# Edits to a minibinder against thiopurine S-methyltransferase

The target was a bacterial thiopurine S-methyltransferase: MPTPSQPEFWNKRYLSDDTPWDLGAIPTDLRAFLKKKGKGAKVLIPGCGTGYEIKAFAEAGYEVTAIDFAPFAVERARRLVGPALADRVILGDFFQHDLPGDSFDVIYERSFVCSLPPDRRPAYRDRMAQLLKYRGLLIGYYYYNKPSLLEGPPYGFAWGTADELFSRYFLLVKDEPVNDSLPLFAGRERWQHRRRTSFQD

The starting binder had 76 residues: MTPEQRRELARLLRLLAAILGDLAEFEELREEGERGEPVGLFFAGDPEFFRLSDSIARQLTAKAEATIAKIREVLS

The predicted pose of the binder on its target:
Amino acid sequence: MPTPSQPEFWNKRYLSDDTPWDLGAIPTDLRAFLKKKGKGAKVLIPGCGTGYEIKAFAEAGYEVTAIDFAPFAVERARRLVGPALADRVILGDFFQHDLPGDSFDVIYERSFVCSLPPDRRPAYRDRMAQLLKYRGLLIGYYYYNKPSLLEGPPYGFAWGTADELFSRYFLLVKDEPVNDSLPLFAGRERWQHRRRTSFQD
Amino acid sequence: MTPEQRRELARLLRLLAAILGDLAEFEELREEGERGEPVGLFFAGDPEFFRLSDSIARQLTAKAEATIAKIREVLS
């Protein structure tokens, strides 16, 4: 049986149209962020399942790279963004694919880290730090939930554990409630920005 | 001092230098932002620029202070 770490798990959900993370539009906080022009800044979007964000970042002037290891997610995203942007969507494993280090100005994630088993979180943090430039921004929607009998995905952070995880390479520079949270997250998302330091703490 | 203590001291001194370097570079960016020059994605004419810069400076200062405290422990 496939696990969330395997493409087959996510492909089954796309094939059955079981995509509760897909609201058919970009969220409000991201829309507000994109009012500032990207001016050719490089953005990476891991786990690009909806595709709407790819188009939105490109229209705001960013040089977009998106990556997903689920073939149907990639195909769906490529169709949504159209032929001019289809080459920006890579079929590959975010953790293993040969992406340029120290090169991205922004990494945007929505519903990505919460899809990973918690023991993958150090690898997620390290990979984000590896790919971001010094002073680059890790931005996205982070799901918070106290541990309970209900396991993921989605896998939530306990409120203190995200800071401990990220503080090795990042400074938290924005932390706001989300008013248009995906129904899947029951209002427990935070809109958070973290800035990459030059050091490892 | 043991070899382990010497290695830890060297690590802490390098960490402190990097933190102070980030803070210095960030203060230079604040000056550019105050003049209205484009500074990264968020700093060009952004009302949030000063709130962001204050938060970053406070966090870096706190990390520097914690690192200095650890250095003092090794040297005591």

Every structure and every effect on binding described here was computed rather than measured.

1. With Q59W in place, predicted binding was weaker than for the starting binder, which remained our working design. Q59, on the binder's second helix, had rested against target L171 and hydrogen-bonded to the backbone of target L172. With tryptophan there, the binder could not be placed reliably. A large, rigid ring probably could not reproduce glutamine's close approach to that backbone.

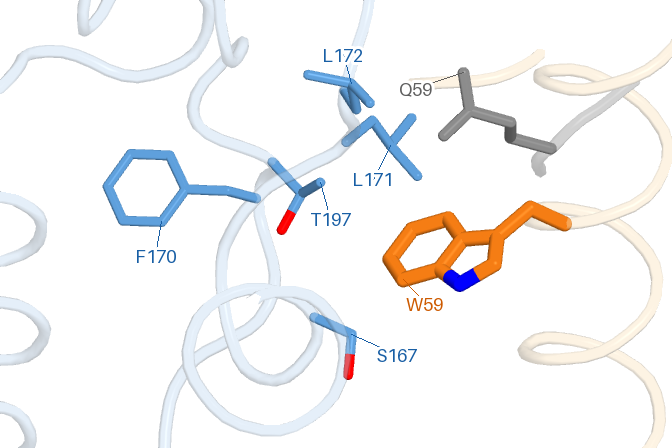
Q59W beside target S167, F170, L171, L172 and T197, with the old side chain in gray, the new one in orange and target residues in blue. Only one of the repeated predictions is pictured each time, with dashes for its possible hydrogen bonds; only those that persist from model to model count as bonds in the text.

2. Next to the working design, the L15N variant was predicted to bind worse, and it was set aside. L15, on the first helix, had lain against target F199 and D201, while the variant had no dependable bound position. Asparagine is about leucine's size but polar, so the likely cost was the loss of a greasy surface against the target's aromatic ring.

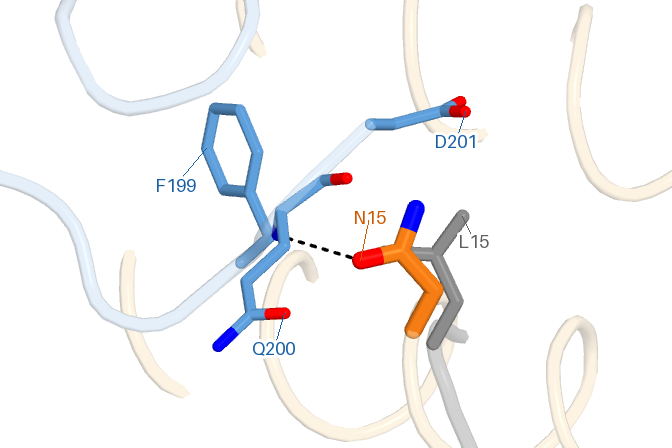
L15N with target F199, Q200 and D201.

3. Introduced into this binder, D46P was a neutral change for predicted binding and was not kept. D46, in the loop between the helices, had formed a salt bridge with target K36. Proline made no lasting contact, and the binder sat differently on the target. The bridge therefore looked dispensable, although the shift made the comparison harder to read.

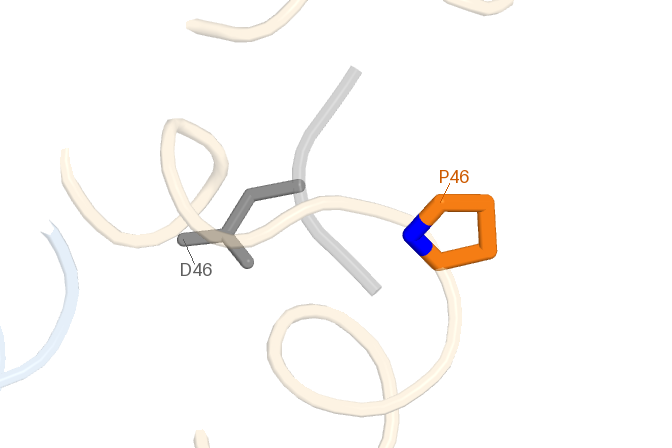
D46P, with the old binder laid onto the new pose and no target residue near enough to draw.

4. The computed outcome of D22L was a less stable complex, so the working design stood. From the first helix, D22 had hydrogen-bonded to target Y134 and to both the side chain and backbone of S198, while also touching F199. Leucine's side chain can make none of those bonds, which may be why the variant found no convincing placement.

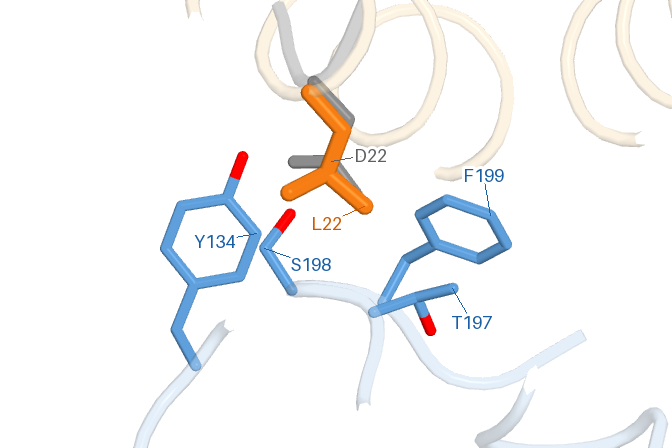
D22L laid onto the earlier design's pose, with target Y134, T197, S198 and F199.

5. Judged against the working design, the Q59H variant's predicted hold on the target was looser, and glutamine stayed. No trustworthy arrangement emerged to show whether histidine could reach target L171 or the L172 backbone. Notice that histidine is smaller than tryptophan and can hydrogen-bond too. That both lost ground suggested that glutamine's reach and flexibility mattered here.

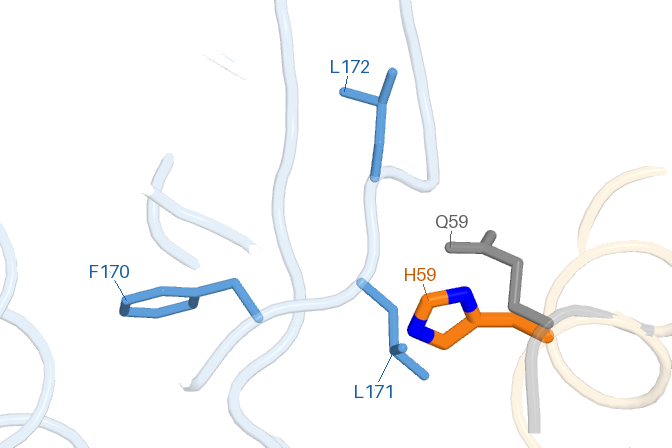
Q59H superimposed on the earlier design's pose, near target F170, L171 and L172.

6. Variant E25L showed a loss in predicted affinity and was dropped. E25, on the first helix, had leaned on target Y134 and shared a hydrogen bond with it. The variant's position on the target was uncertain. Leucine could in principle still touch a tyrosine ring, so the missing hydrogen bond or negative charge was the likelier explanation.

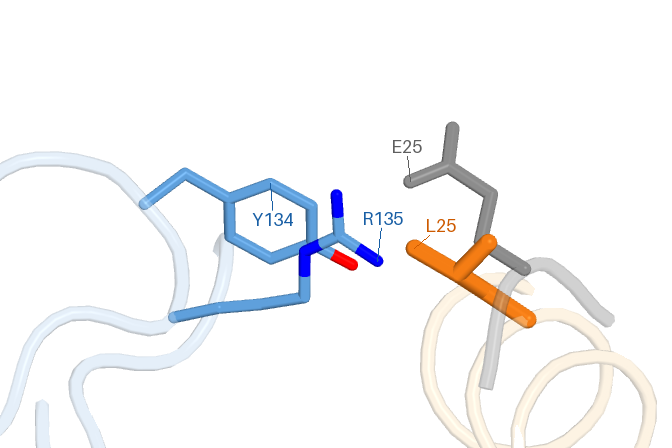
E25L with target Y134 and R135.

7. With L60V in place, modelled binding was weaker than for the working design, which kept its leucine. L60, on the second helix, had touched both L171 and F199 of the target, whereas the valine variant gave no reliable complex. Valine is hydrophobic too, but it is shorter and less comfortable in a helix, and either property could have hurt.

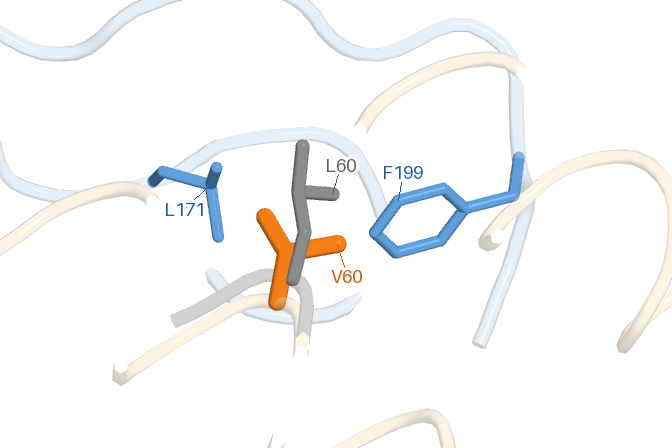
L60V with target L171 and F199.

8. Compared with the working design, the D46L variant was expected to bind worse, and it went no further. Leucine removed the charge that had paired with target K36, and the binder's placement became unclear. But remember that proline had removed the same charge at no evident cost. The lost salt bridge alone therefore did not explain this result.

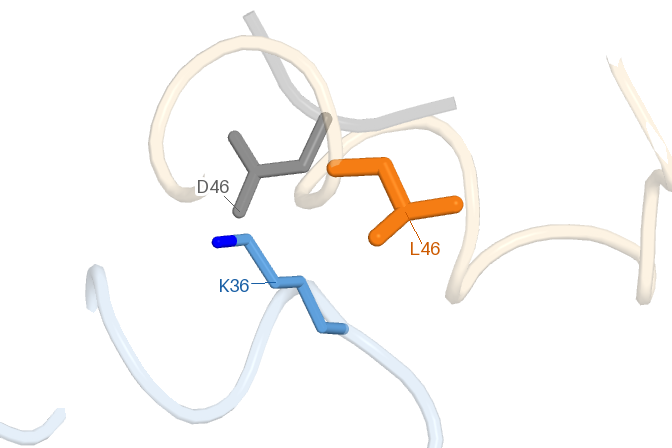
D46L laid onto the earlier design's pose, with target K36.

9. Introduced into the second helix, E48R was a setback for predicted binding and was not adopted. E48 had formed a salt bridge with target K174, though it also lay near the like charge of target E176. The variant settled into no clear position. Plausibly, facing the lysine with a positive charge cost more than any relief near the target's glutamate could repay.

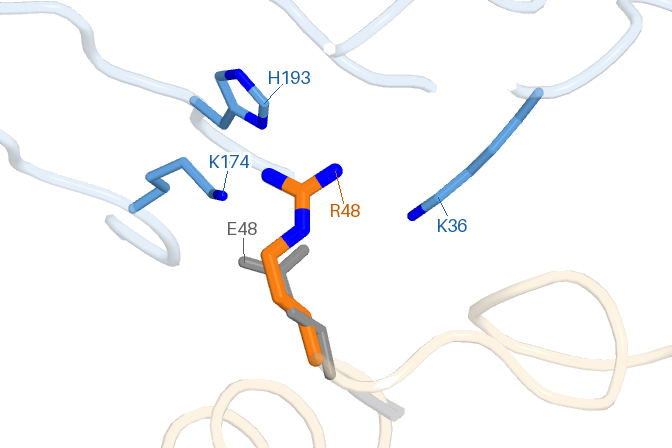
E48R superimposed on the earlier design's pose, with target K36, K174 and H193.

10. D22K was predicted to destabilize the complex, leaving the working design as it was. The edit removed the carboxylate that had bonded to target Y134 and S198, and no dependable contacts could be assigned to the lysine. Taken with the leucine trial, this pointed to a need for a short hydrogen-bond acceptor, which neither replacement supplied.

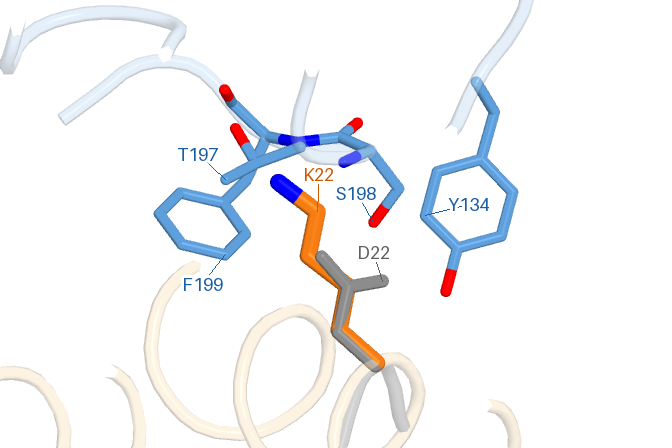
D22K laid onto the earlier design's pose, beside target Y134, T197, S198 and F199.

11. Judged against the working design, the E25D variant's predicted hold was firmer, and it became the new working design. Aspartate kept the hydrogen bond and packing with target Y134 and added a salt bridge to target R135. The shorter acid seemed to position its charge for both partners, a charge that leucine had lacked altogether. Elsewhere, binder R11 paired with target D201 and binder L41 met target G38. Meanwhile, binder D22 and L60 lost their packing against target F199, and binder E48 lost its bridge to target K174.

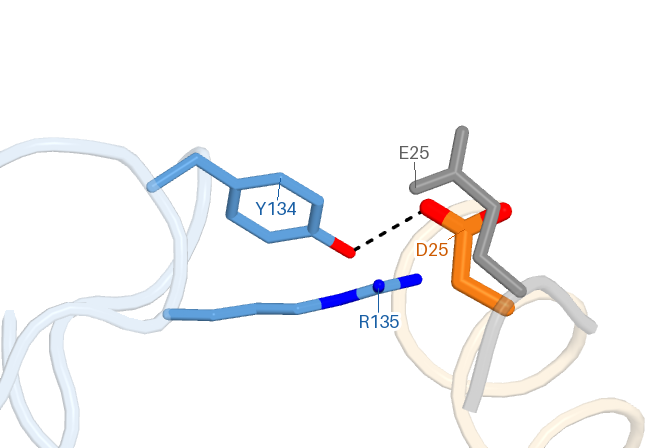
E25D with target Y134 and R135.

12. Variant F42I showed essentially no change in predicted affinity, so phenylalanine stayed. In the working design, this loop residue had nestled against target F33, D105, V106 and L137. Isoleucine only grazed target L137 and R195. You might expect a penalty for giving up so much packing, and the contacts did not explain why none appeared.

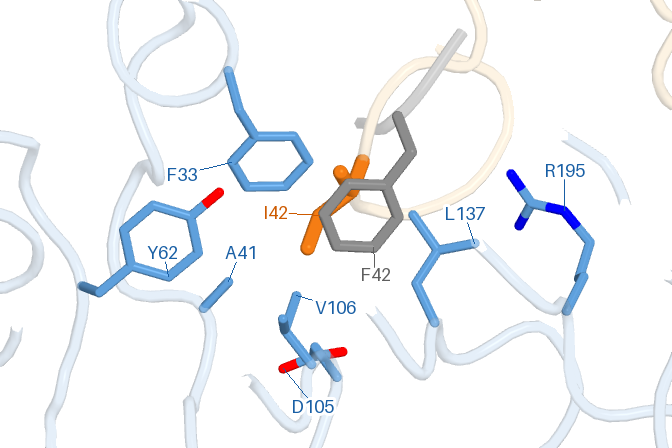
F42I among target F33, A41, Y62, D105, V106, L137 and R195.

13. With F43E in place, predicted binding was far stronger than for the working design, and the edit was carried forward alongside E25D. F43, in the loop, had rested on target R195, whereas glutamate formed a salt bridge with target K39. An acid probably suited this lysine-rich target loop. There were other adjustments: binder L15, D22 and F42 gained packing against target D201, F199 and K36, respectively. The bridges from binder R11 to target D201 and binder D25 to target R135 disappeared, as did binder F42's contact with target D105.

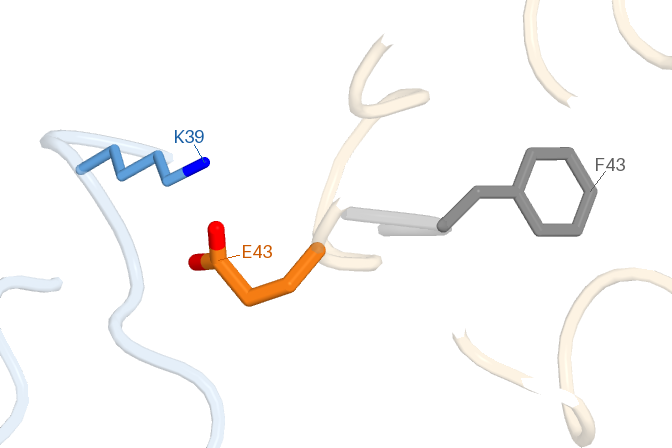
F43E with target K39, the old binder laid onto the new pose.

14. Next to the working design, the L52E variant was predicted to bind far better, and this edit joined E25D and F43E. L52, on the second helix, had sat against target V173. Glutamate preserved that contact and added a salt bridge to target R195. Apparently its carbon stem could stand in for leucine while its charged tip engaged the arginine. The gain came even though binder D22 and L41 lost their packing against target F199 and G38, and binder D46 lost its bridge to target K36.

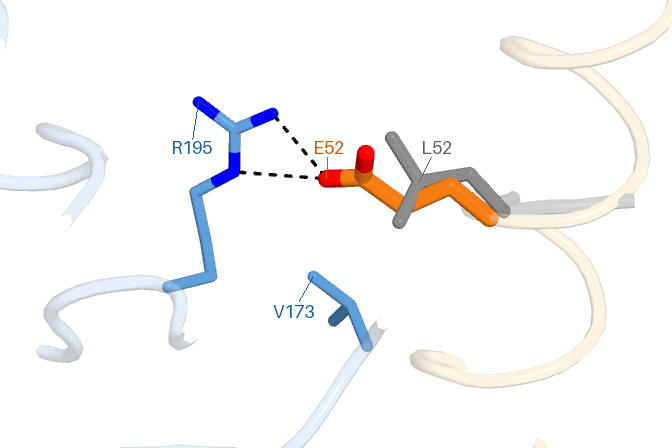
L52E with target V173 and R195.

15. Introduced into the working design, F26Y was neutral for predicted binding and was not retained. F26, on the first helix, had lain against target R135 and R195, and tyrosine kept only the R135 contact. Binder D22, L41 and E52 picked up packing against target F199, G38 and R195, respectively. The added hydroxyl found no hydrogen-bond partner on the target, so it seemed to offer little.

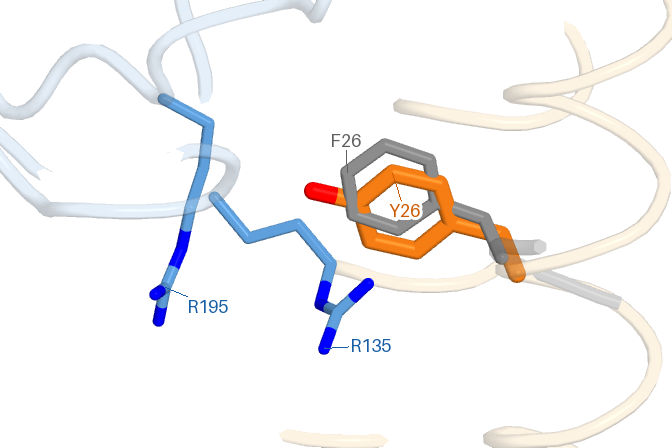
F26Y with target R135 and R195.

16. F26S left the computed stability of the complex about the same, and the working design kept F26. Serine merely brushed target R135, where phenylalanine had contacted both R135 and R195. Binder D22 gained packing against target F199, and binder E52 against target R195, which may have compensated. With tyrosine and serine both tolerated, the size of this side chain appeared to matter little.

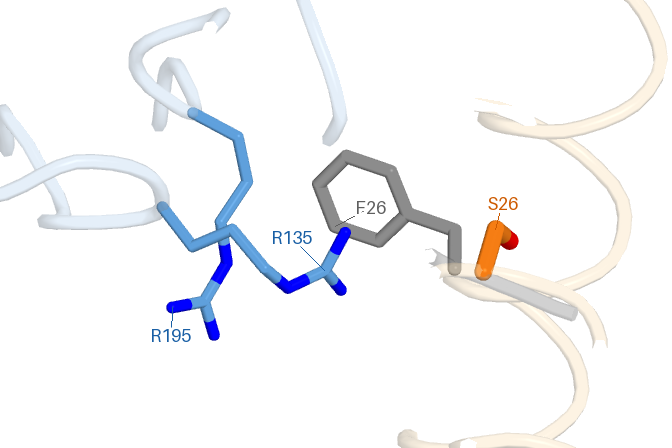
F26S with target R135 and R195.

The best design overall carried E25D, F43E and L52E. It was predicted to bind far better than the starting binder, and its interface was modelled with confidence.

Its sequence was: MTPEQRRELARLLRLLAAILGDLADFEELREEGERGEPVGLFEAGDPEFFRESDSIARQLTAKAEATIAKIREVLS

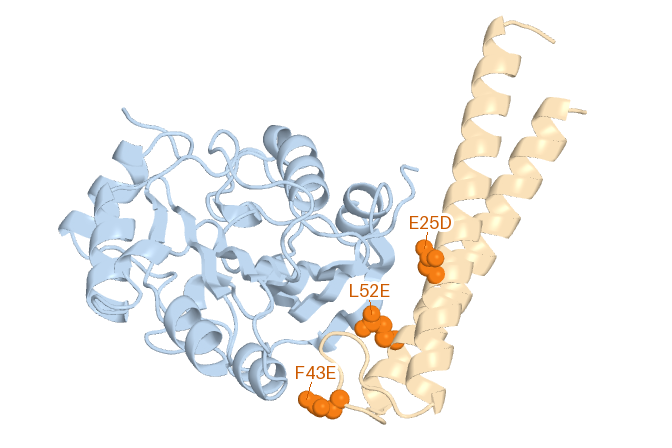
The whole final complex, with the target in pale blue, the binder in pale orange and the side chains that differ from the start as orange spheres.

So what did this target want from a binder? First, the predictions favored hydrophobic cover over target F199, L171 and V173. Binder L15, A18, I19 and L60 gathered around F199, while I56 spanned L171 and V173. Binder K63 lay along target L171 and F199 and paired with D201. Of these binder positions, only 15 and 60 were edited, and leucine was preferred over a polar residue at the first and a shorter, branched one at the second.

Second, they favored well-placed hydrogen bonds: aspartate at binder position 22 for target Y134 and S198, aspartate at 25 for Y134, and glutamine at 59 for the L172 backbone.

Third, they favored acids facing the target's basic residues. The largest predicted gains came with glutamate at binder position 43, opposite target K39, and at 52, opposite target R195. Binder E48 fitted the same pattern, bridging to target K36 and K174 in the final complex.

There was more freedom at binder position 26, and position 42 accepted isoleucine, while 46 tolerated proline but not leucine. Beyond that, the predictions argued against leucine at 22 or 25, a positive charge at 22 or 48, and an aromatic ring in place of glutamine at 59.